# A nanobody against a ribbon-helix-helix antitoxin

The target was a ribbon-helix-helix domain protein from Bacillota, the antitoxin component of a toxin-antitoxin system, and the binder was a nanobody (VHH) of 112 residues.

Target sequence: MMEAIYTFNGKDITMNVCLQIRAVVNIIQEQLNLSFEDAMLEFYRSETYKTLQQTENALWAESPEFITDMFFAEREGREF

Starting nanobody: EVQLVESGGGLVQAGGSLRLSCVASGITGGLYHMAWYRQPPGNERDWVATILREQIFYADSVKGRFTVSRDNAKNTLYLQMNSLEPEDTATYYCWDVSRLIWGQGTLVTVSS

In silico complex, binder last:
Amino acid sequence: MMEAIYTFNGKDITMNVCLQIRAVVNIIQEQLNLSFEDAMLEFYRSETYKTLQQTENALWAESPEFITDMFFAEREGREF
Amino acid sequence: EVQLVESGGGLVQAGGSLRLSCVASGITGGLYHMAWYRQPPGNERDWVATILREQIFYADSVKGRFTVSRDNAKNTLYLQMNSLEPEDTATYYCWDVSRLIWGQGTLVTVSS
């Protein structure tokens, strides 16, 4: 049996997290006019992405727009 | 500028209780998405609890012993720790998840 990559409260939420990652990267791609790969690299290096992967903090439960706004606030050095 | 300051740590005997406070300053949107973490001496940071609006989630190791609460009028997040064990010894940090801001921590030492 394959282990879940992401869990929360005893539940496998791998698909939820993966869908959030894709949704956020698509928004970044459009806003920065980047290829998908470059948008992924921008997101992967952020503390926002690292936070999204730590499922116990429940960031995955926010909207993709919320998470993307966090990313841009972090990138721009401004308060969210 | 948002700042988080924890307090209430100290030395307590096993079986005892402490209440930690995390006072936020510079906040304009409230304490809606916050977490408590702890770092035992010589170990990595461990998740303790998350508050997301009205929902509160706890690590299995603290369920039933620790309670998170919030006082919006004081911009303060609380961690009530009961039935403390030596394994709870750690520096405790509050974290504003959406703003990516950590407090400086407060040390809790539980002696047997």

Residues are numbered sequentially along each chain, not by an antibody scheme. All structures and binding outcomes here came from a structure prediction model, and none was measured.

The site combined helices and loops, with hydrophobic side chains interspersed among glutamates. The nanobody's CDR1 and CDR2 met the target stretch from Glu56 to Glu62, and CDR2 also reached target Phe8. CDR3 lay against the target's Glu47, Thr51, Asn57, Phe66, Met70, Glu74 and Phe80, while the framework touched target Glu56 and Glu79.

Each variant carried one substitution in the nanobody and was compared with the template, meaning the best design up to that point. The starting nanobody was the first template.

## CDR1 and the helical patch facing CDR3

The substitution p.His33Gln, in CDR1, was computed to be strongly unfavorable. The nanobody's His33 had hydrogen-bonded to the backbone of target Asn57 and to Glu62, while packing against Leu59 and Glu62. With glutamine, the model could not place the nanobody with confidence. An amide can also form hydrogen bonds, but it probably could not reproduce the geometry of the compact imidazole ring.

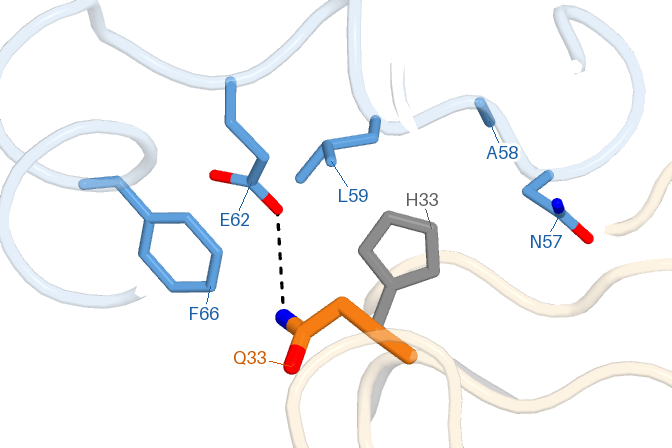
The p.His33Gln substitution beside target Asn57, Ala58, Leu59, Glu62 and Phe66, with the old side chain in gray, the new one in orange and target residues in blue. In every panel, a dashed line is a polar contact in that particular model; a bond that most other predictions lack is treated as absent in the text.

In CDR3, p.Leu100Pro came out far behind in the prediction. Leucine had rested against the target's Glu47, Thr51, Met70 and Glu74, all in helices, and the proline variant had no reliable binding mode. Proline shortens the side chain's reach, removes the backbone NH and restricts the loop, any of which could have been responsible.

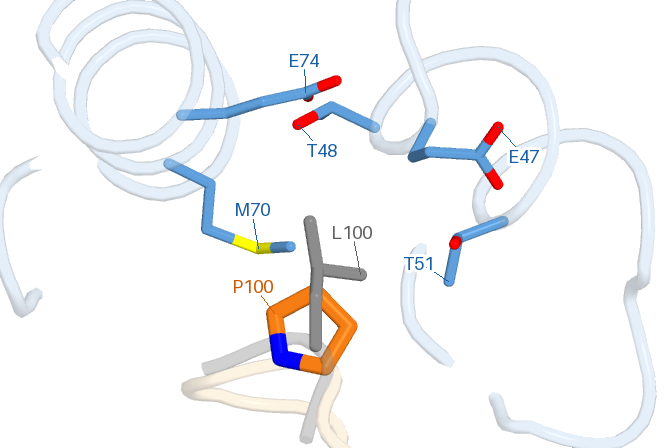
The p.Leu100Pro variant laid onto the template's pose, with target Glu47, Thr48, Thr51, Met70 and Glu74.

Back in CDR1, p.His33Tyr was expected to reduce affinity sharply. No dependable arrangement of the complex emerged to replace the histidine's contacts with target Asn57, Leu59 and Glu62. Tyrosine keeps a flat ring, but its only polar group lies much farther from the backbone, plausibly too far out to serve the same partners.

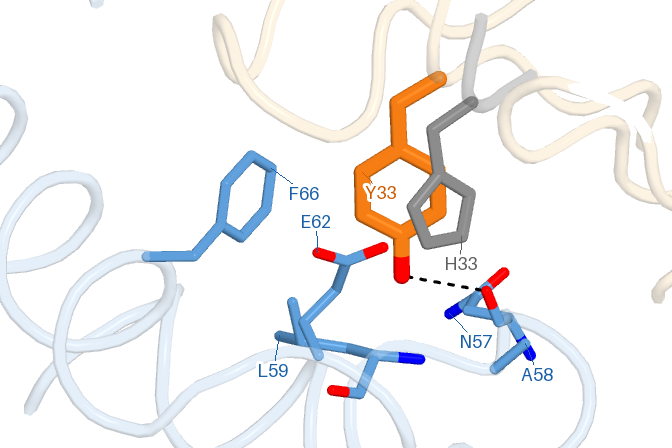
Position 33 in p.His33Tyr, shown with target Asn57, Ala58, Leu59, Glu62 and Phe66.

The predicted effect of p.Leu100Val was strongly negative. Although valine is hydrophobic like leucine, the model found no convincing way to dock this variant. Valine is a carbon shorter and branches next to the backbone, so it may have been unable to span the patch from target Thr51 to Met70.

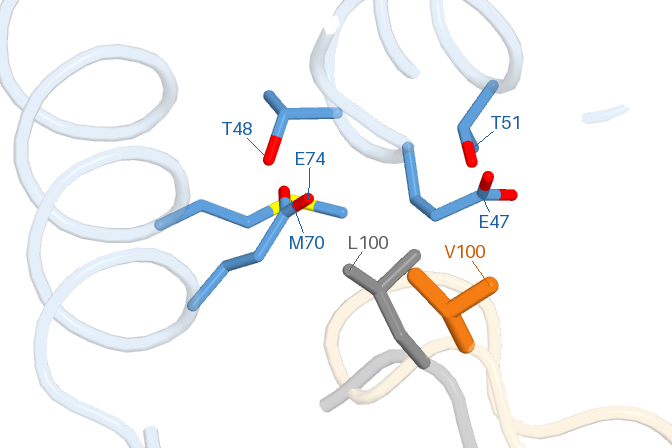
The p.Leu100Val substitution near target Glu47, Thr48, Thr51, Met70 and Glu74.

At the same position, p.Leu100Arg was expected to hurt binding. Arginine still packed against target Glu47 and Thr51, and it formed a salt bridge with Glu74. However, the contact with Met70 disappeared, as did the backbone hydrogen bond from the nanobody's Val2 to target Glu79. The new charge pair apparently did not repay those losses, and the starting nanobody remained the template.

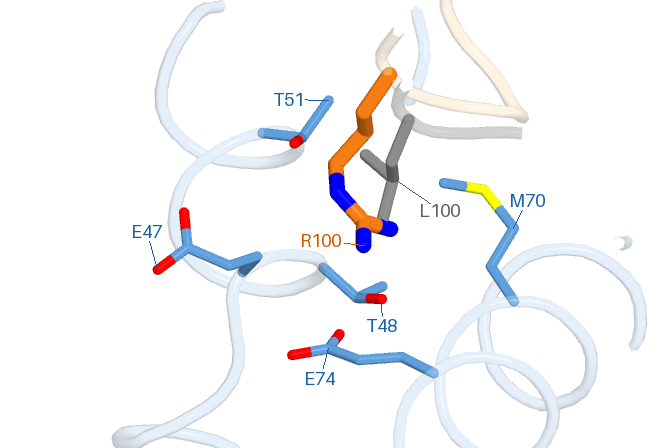
Old and new side chains of p.Leu100Arg among target Glu47, Thr48, Thr51, Met70 and Glu74.

## The Phe8 loop and the surface around target Asn57

In CDR2, p.Phe57Trp was computed to be favorable. The nanobody's phenylalanine had packed only against target Phe8, whereas tryptophan also reached Asn9 and Ala58. The larger indole ring probably covered more of these loop residues while preserving the aromatic contact. This variant became the template.

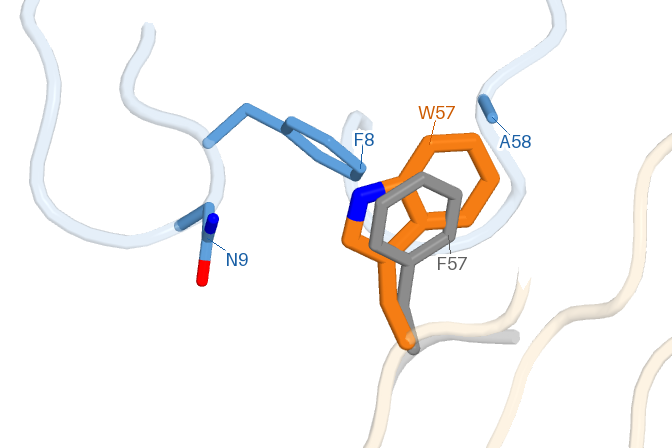
The p.Phe57Trp substitution next to target Phe8, Asn9 and Ala58.

On that template, p.His33Phe was expected to hurt binding severely, and the position of the nanobody was left uncertain. Phenylalanine is fairly close to histidine in shape, but its ring has no nitrogen to hydrogen-bond with the target's Asn57 backbone or Glu62. Together with the glutamine and tyrosine results, this suggested that the position needed a small ring and well-placed polar atoms at once.

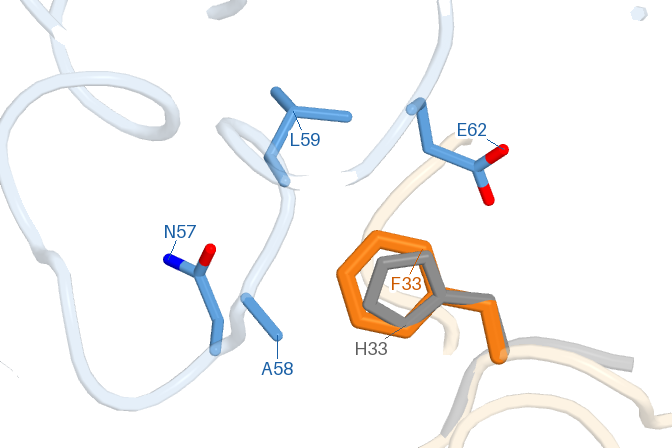
The p.His33Phe variant superimposed on the template's pose, with target Asn57, Ala58, Leu59 and Glu62.

At the base of CDR3, p.Trp95Arg came out ahead in the prediction. Tryptophan had packed against target Thr51 and Asn57, while arginine hydrogen-bonded to Thr51 and Gln54. These target side chains are all polar, so a flexible hydrogen-bond donor may have suited them better than a bulky ring. Arg95 joined Trp57 in the template.

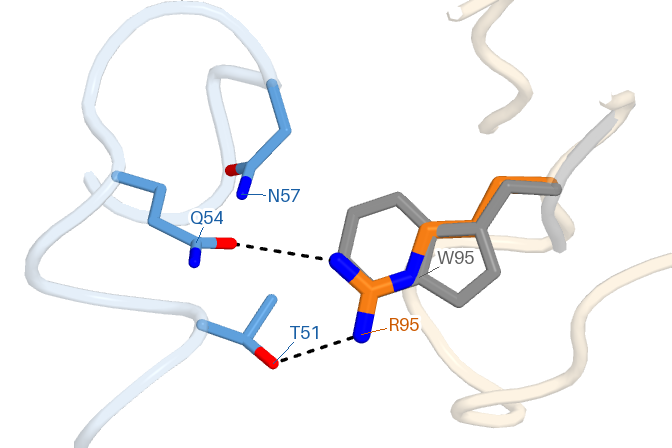
Position 95 in p.Trp95Arg, with target Thr51, Gln54 and Asn57.

## The Phe66 patch and the glutamates on either side

Farther along CDR3, p.Ser98Pro was expected to enhance affinity. Serine had lain against target Phe66 and Phe80, and proline kept these contacts while adding Met70. Its nonpolar ring was a reasonable match for this hydrophobic cluster, and it may also have steadied the loop. The template now carried Trp57, Arg95 and Pro98.

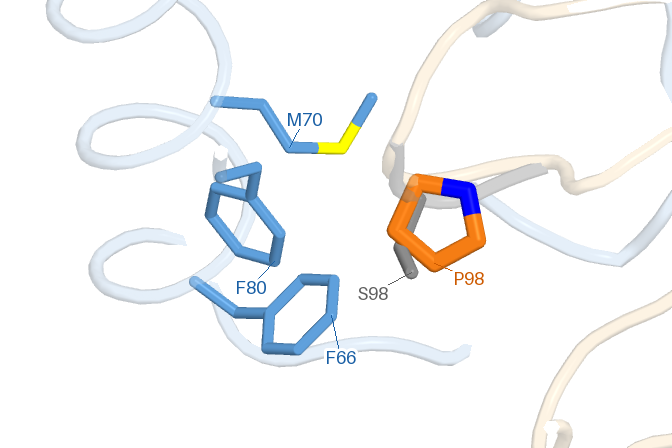
The p.Ser98Pro substitution against target Phe66, Met70 and Phe80.

For p.Arg53Leu, in CDR2, the predicted effect was large and negative. Arginine had formed a salt bridge with target Glu62, but leucine made no lasting contact with the target. The nanobody's His33 picked up packing against Glu62, which evidently fell short of replacing the charge pair.

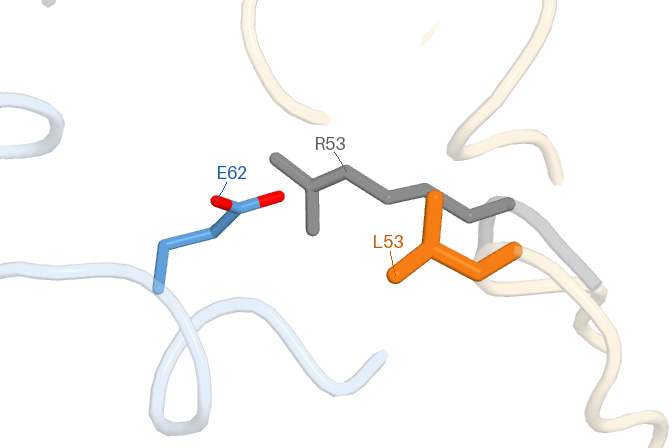
The p.Arg53Leu substitution and target Glu62.

Returning to CDR3, p.Leu100Lys was computed to be unfavorable. Lysine packed against target Glu47 and formed a salt bridge with Glu74, but gave up leucine's contacts with Thr51 and Met70. Elsewhere in the nanobody, Arg95 lost its hydrogen bond to Thr51 and His33 gained packing against Glu62. As with arginine at position 100, pairing with Glu74 came with the loss of Met70, which seemed a poor exchange.

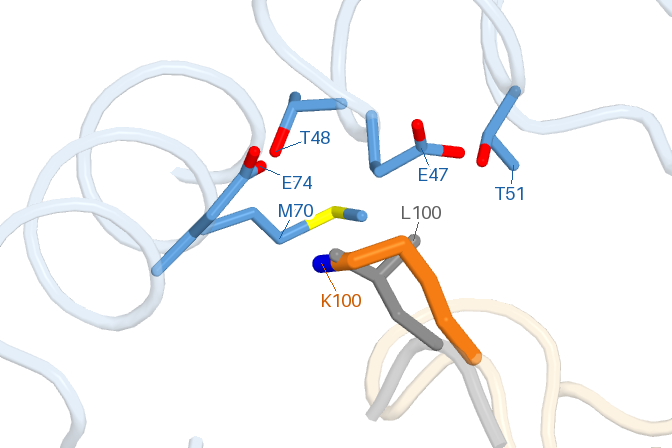
Position 100 in p.Leu100Lys, surrounded by target Glu47, Thr48, Thr51, Met70 and Glu74.

The variant p.Pro98Arg fell far behind the template in the prediction. Arginine still touched target Phe66 and Phe80 and added a hydrogen bond to the Phe80 backbone, but it lost Met70. The nanobody's Tyr32 also stopped packing on Phe66, and its Arg95 no longer bonded to Gln54. A long, charged side chain in this hydrophobic cluster seems to have disturbed the neighboring contacts.

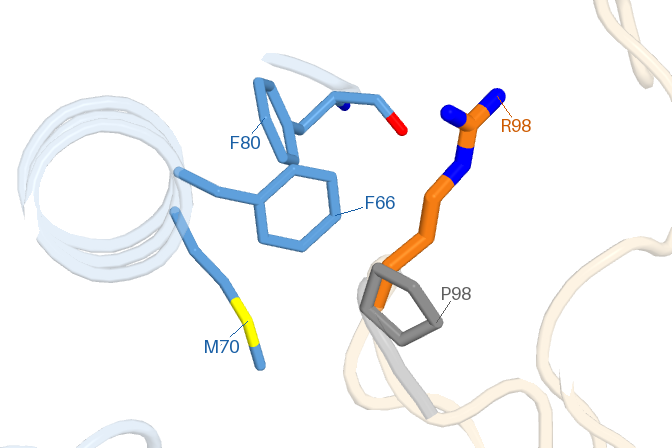
The p.Pro98Arg substitution with target Phe66, Met70 and Phe80.

## CDR2 and CDR3 across the site

In CDR2, p.Trp57Ile was expected to reduce affinity. Where tryptophan had covered target Phe8, Asn9 and Ala58, isoleucine only grazed Phe8 and Asn9. The framework's Trp47 also lost a hydrogen bond to the backbone of target Glu56. Considered alongside phenylalanine, this result suggested that a broad aromatic surface mattered here more than hydrophobicity alone.

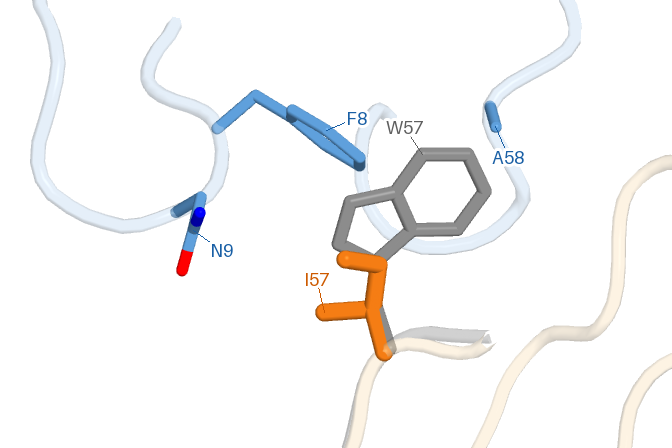
Old and new side chains of p.Trp57Ile beside target Phe8, Asn9 and Ala58.

The CDR3 substitution p.Arg95Phe was computed to be highly unfavorable. The hydrogen bonds to target Thr51 and Gln54 vanished, and the nanobody adopted a different pose in which Phe95 packed against target Met15. Phenylalanine cannot donate arginine's hydrogen bonds, but that was probably only part of the explanation, since tryptophan had held the original pose through packing. The smaller ring may have provided neither kind of support.

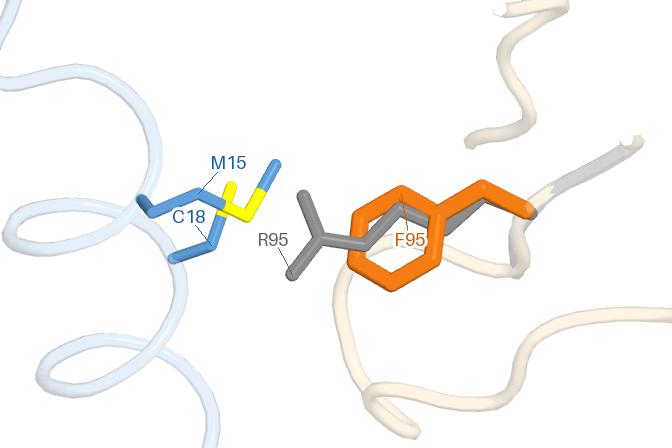
The p.Arg95Phe substitution, with the earlier binder laid onto the new pose and target Met15 and Cys18 drawn.

Also in CDR3, p.Arg99Trp was expected to hurt binding badly. Arginine had only brushed target Phe80, and tryptophan was just as marginal against Glu79 and Phe80. These contacts did not explain so large an effect. An altered loop conformation or the loss of positive charge near an acidic target was possible, but neither was established.

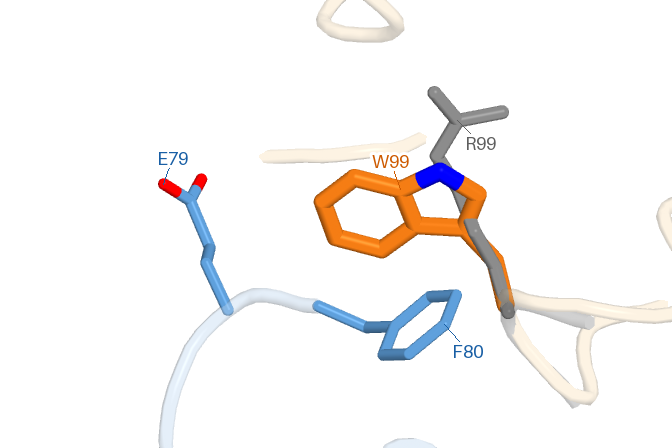
The p.Arg99Trp substitution near target Glu79 and Phe80.

In CDR2, p.Arg53Gln came out behind in the prediction. The salt bridge to target Glu62 was lost, and glutamine found no stable partner, although the nanobody's His33 again gained packing on Glu62. The penalty was smaller than with leucine, perhaps because a polar side chain tolerated the location better. Neither neutral residue replaced arginine's charge and reach.

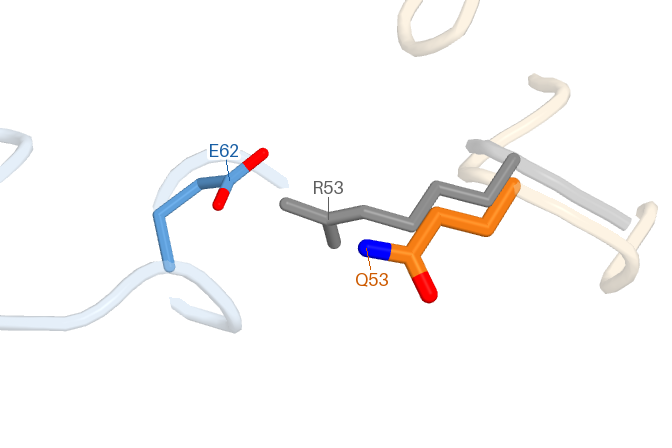
Position 53 in p.Arg53Gln, with target Glu62.

In CDR3, p.Leu100Gln was computed to be roughly neutral. Glutamine retained packing against target Glu47 and Met70, and it hydrogen-bonded to Thr51, Glu74 and the side chain and backbone of Thr48. The nanobody's His33 gained packing on Glu62, while its Tyr32 lost contact with Phe66. An uncharged side chain of about leucine's length apparently fitted, but the added hydrogen bonds brought no net gain, possibly because polar groups must shed water to form them. The template kept Leu100.

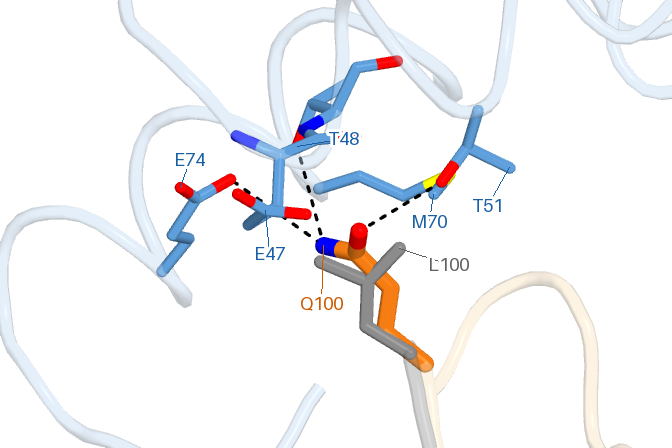
The p.Leu100Gln substitution among target Glu47, Thr48, Thr51, Met70 and Glu74.

## The assembled interface

The best design was p.Phe57Trp + p.Trp95Arg + p.Ser98Pro. It came out far ahead of the starting nanobody in the prediction, and its interface was modelled with confidence.

Final nanobody: EVQLVESGGGLVQAGGSLRLSCVASGITGGLYHMAWYRQPPGNERDWVATILREQIWYADSVKGRFTVSRDNAKNTLYLQMNSLEPEDTATYYCRDVPRLIWGQGTLVTVSS

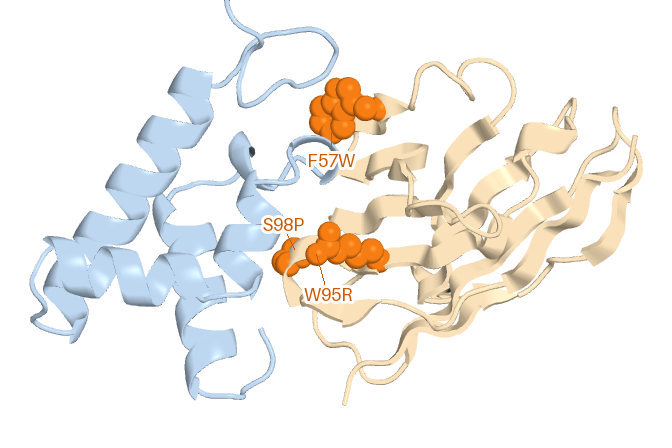
The whole final complex, with the target in pale blue, the nanobody in pale orange and the side chains that differ from the start as orange spheres.

## What the predictions favored against this target

Around target Asn57 and Glu62, the predictions favored precise polar contacts: histidine at nanobody position 33 and a salt-bridging arginine at 53. Target Thr51 and Gln54 were best served by the long hydrogen-bond donor Arg95. The nanobody's Val2, Tyr32, Trp47, Thr50 and Val97 also contributed contacts, but were never varied.

The hydrophobic patches each favored a particular shape. A broad aromatic residue at nanobody position 57, tryptophan above all, suited target Phe8, Asn9 and Ala58. A compact proline at 98 suited target Phe66, Met70 and Phe80. Position 100 called for an uncharged side chain long enough to reach target Met70, with leucine and glutamine performing about equally.

The predictions argued against replacing His33 with glutamine or a larger ring, neutralizing Arg53, shrinking residue 57 or 100, and placing phenylalanine at 95 or tryptophan at 99. Despite the target's many glutamates, positive charge was favored only in particular places: it was expected to help at 53 and 95, and to hurt at 98 and 100, where it came at the expense of packing against Met70.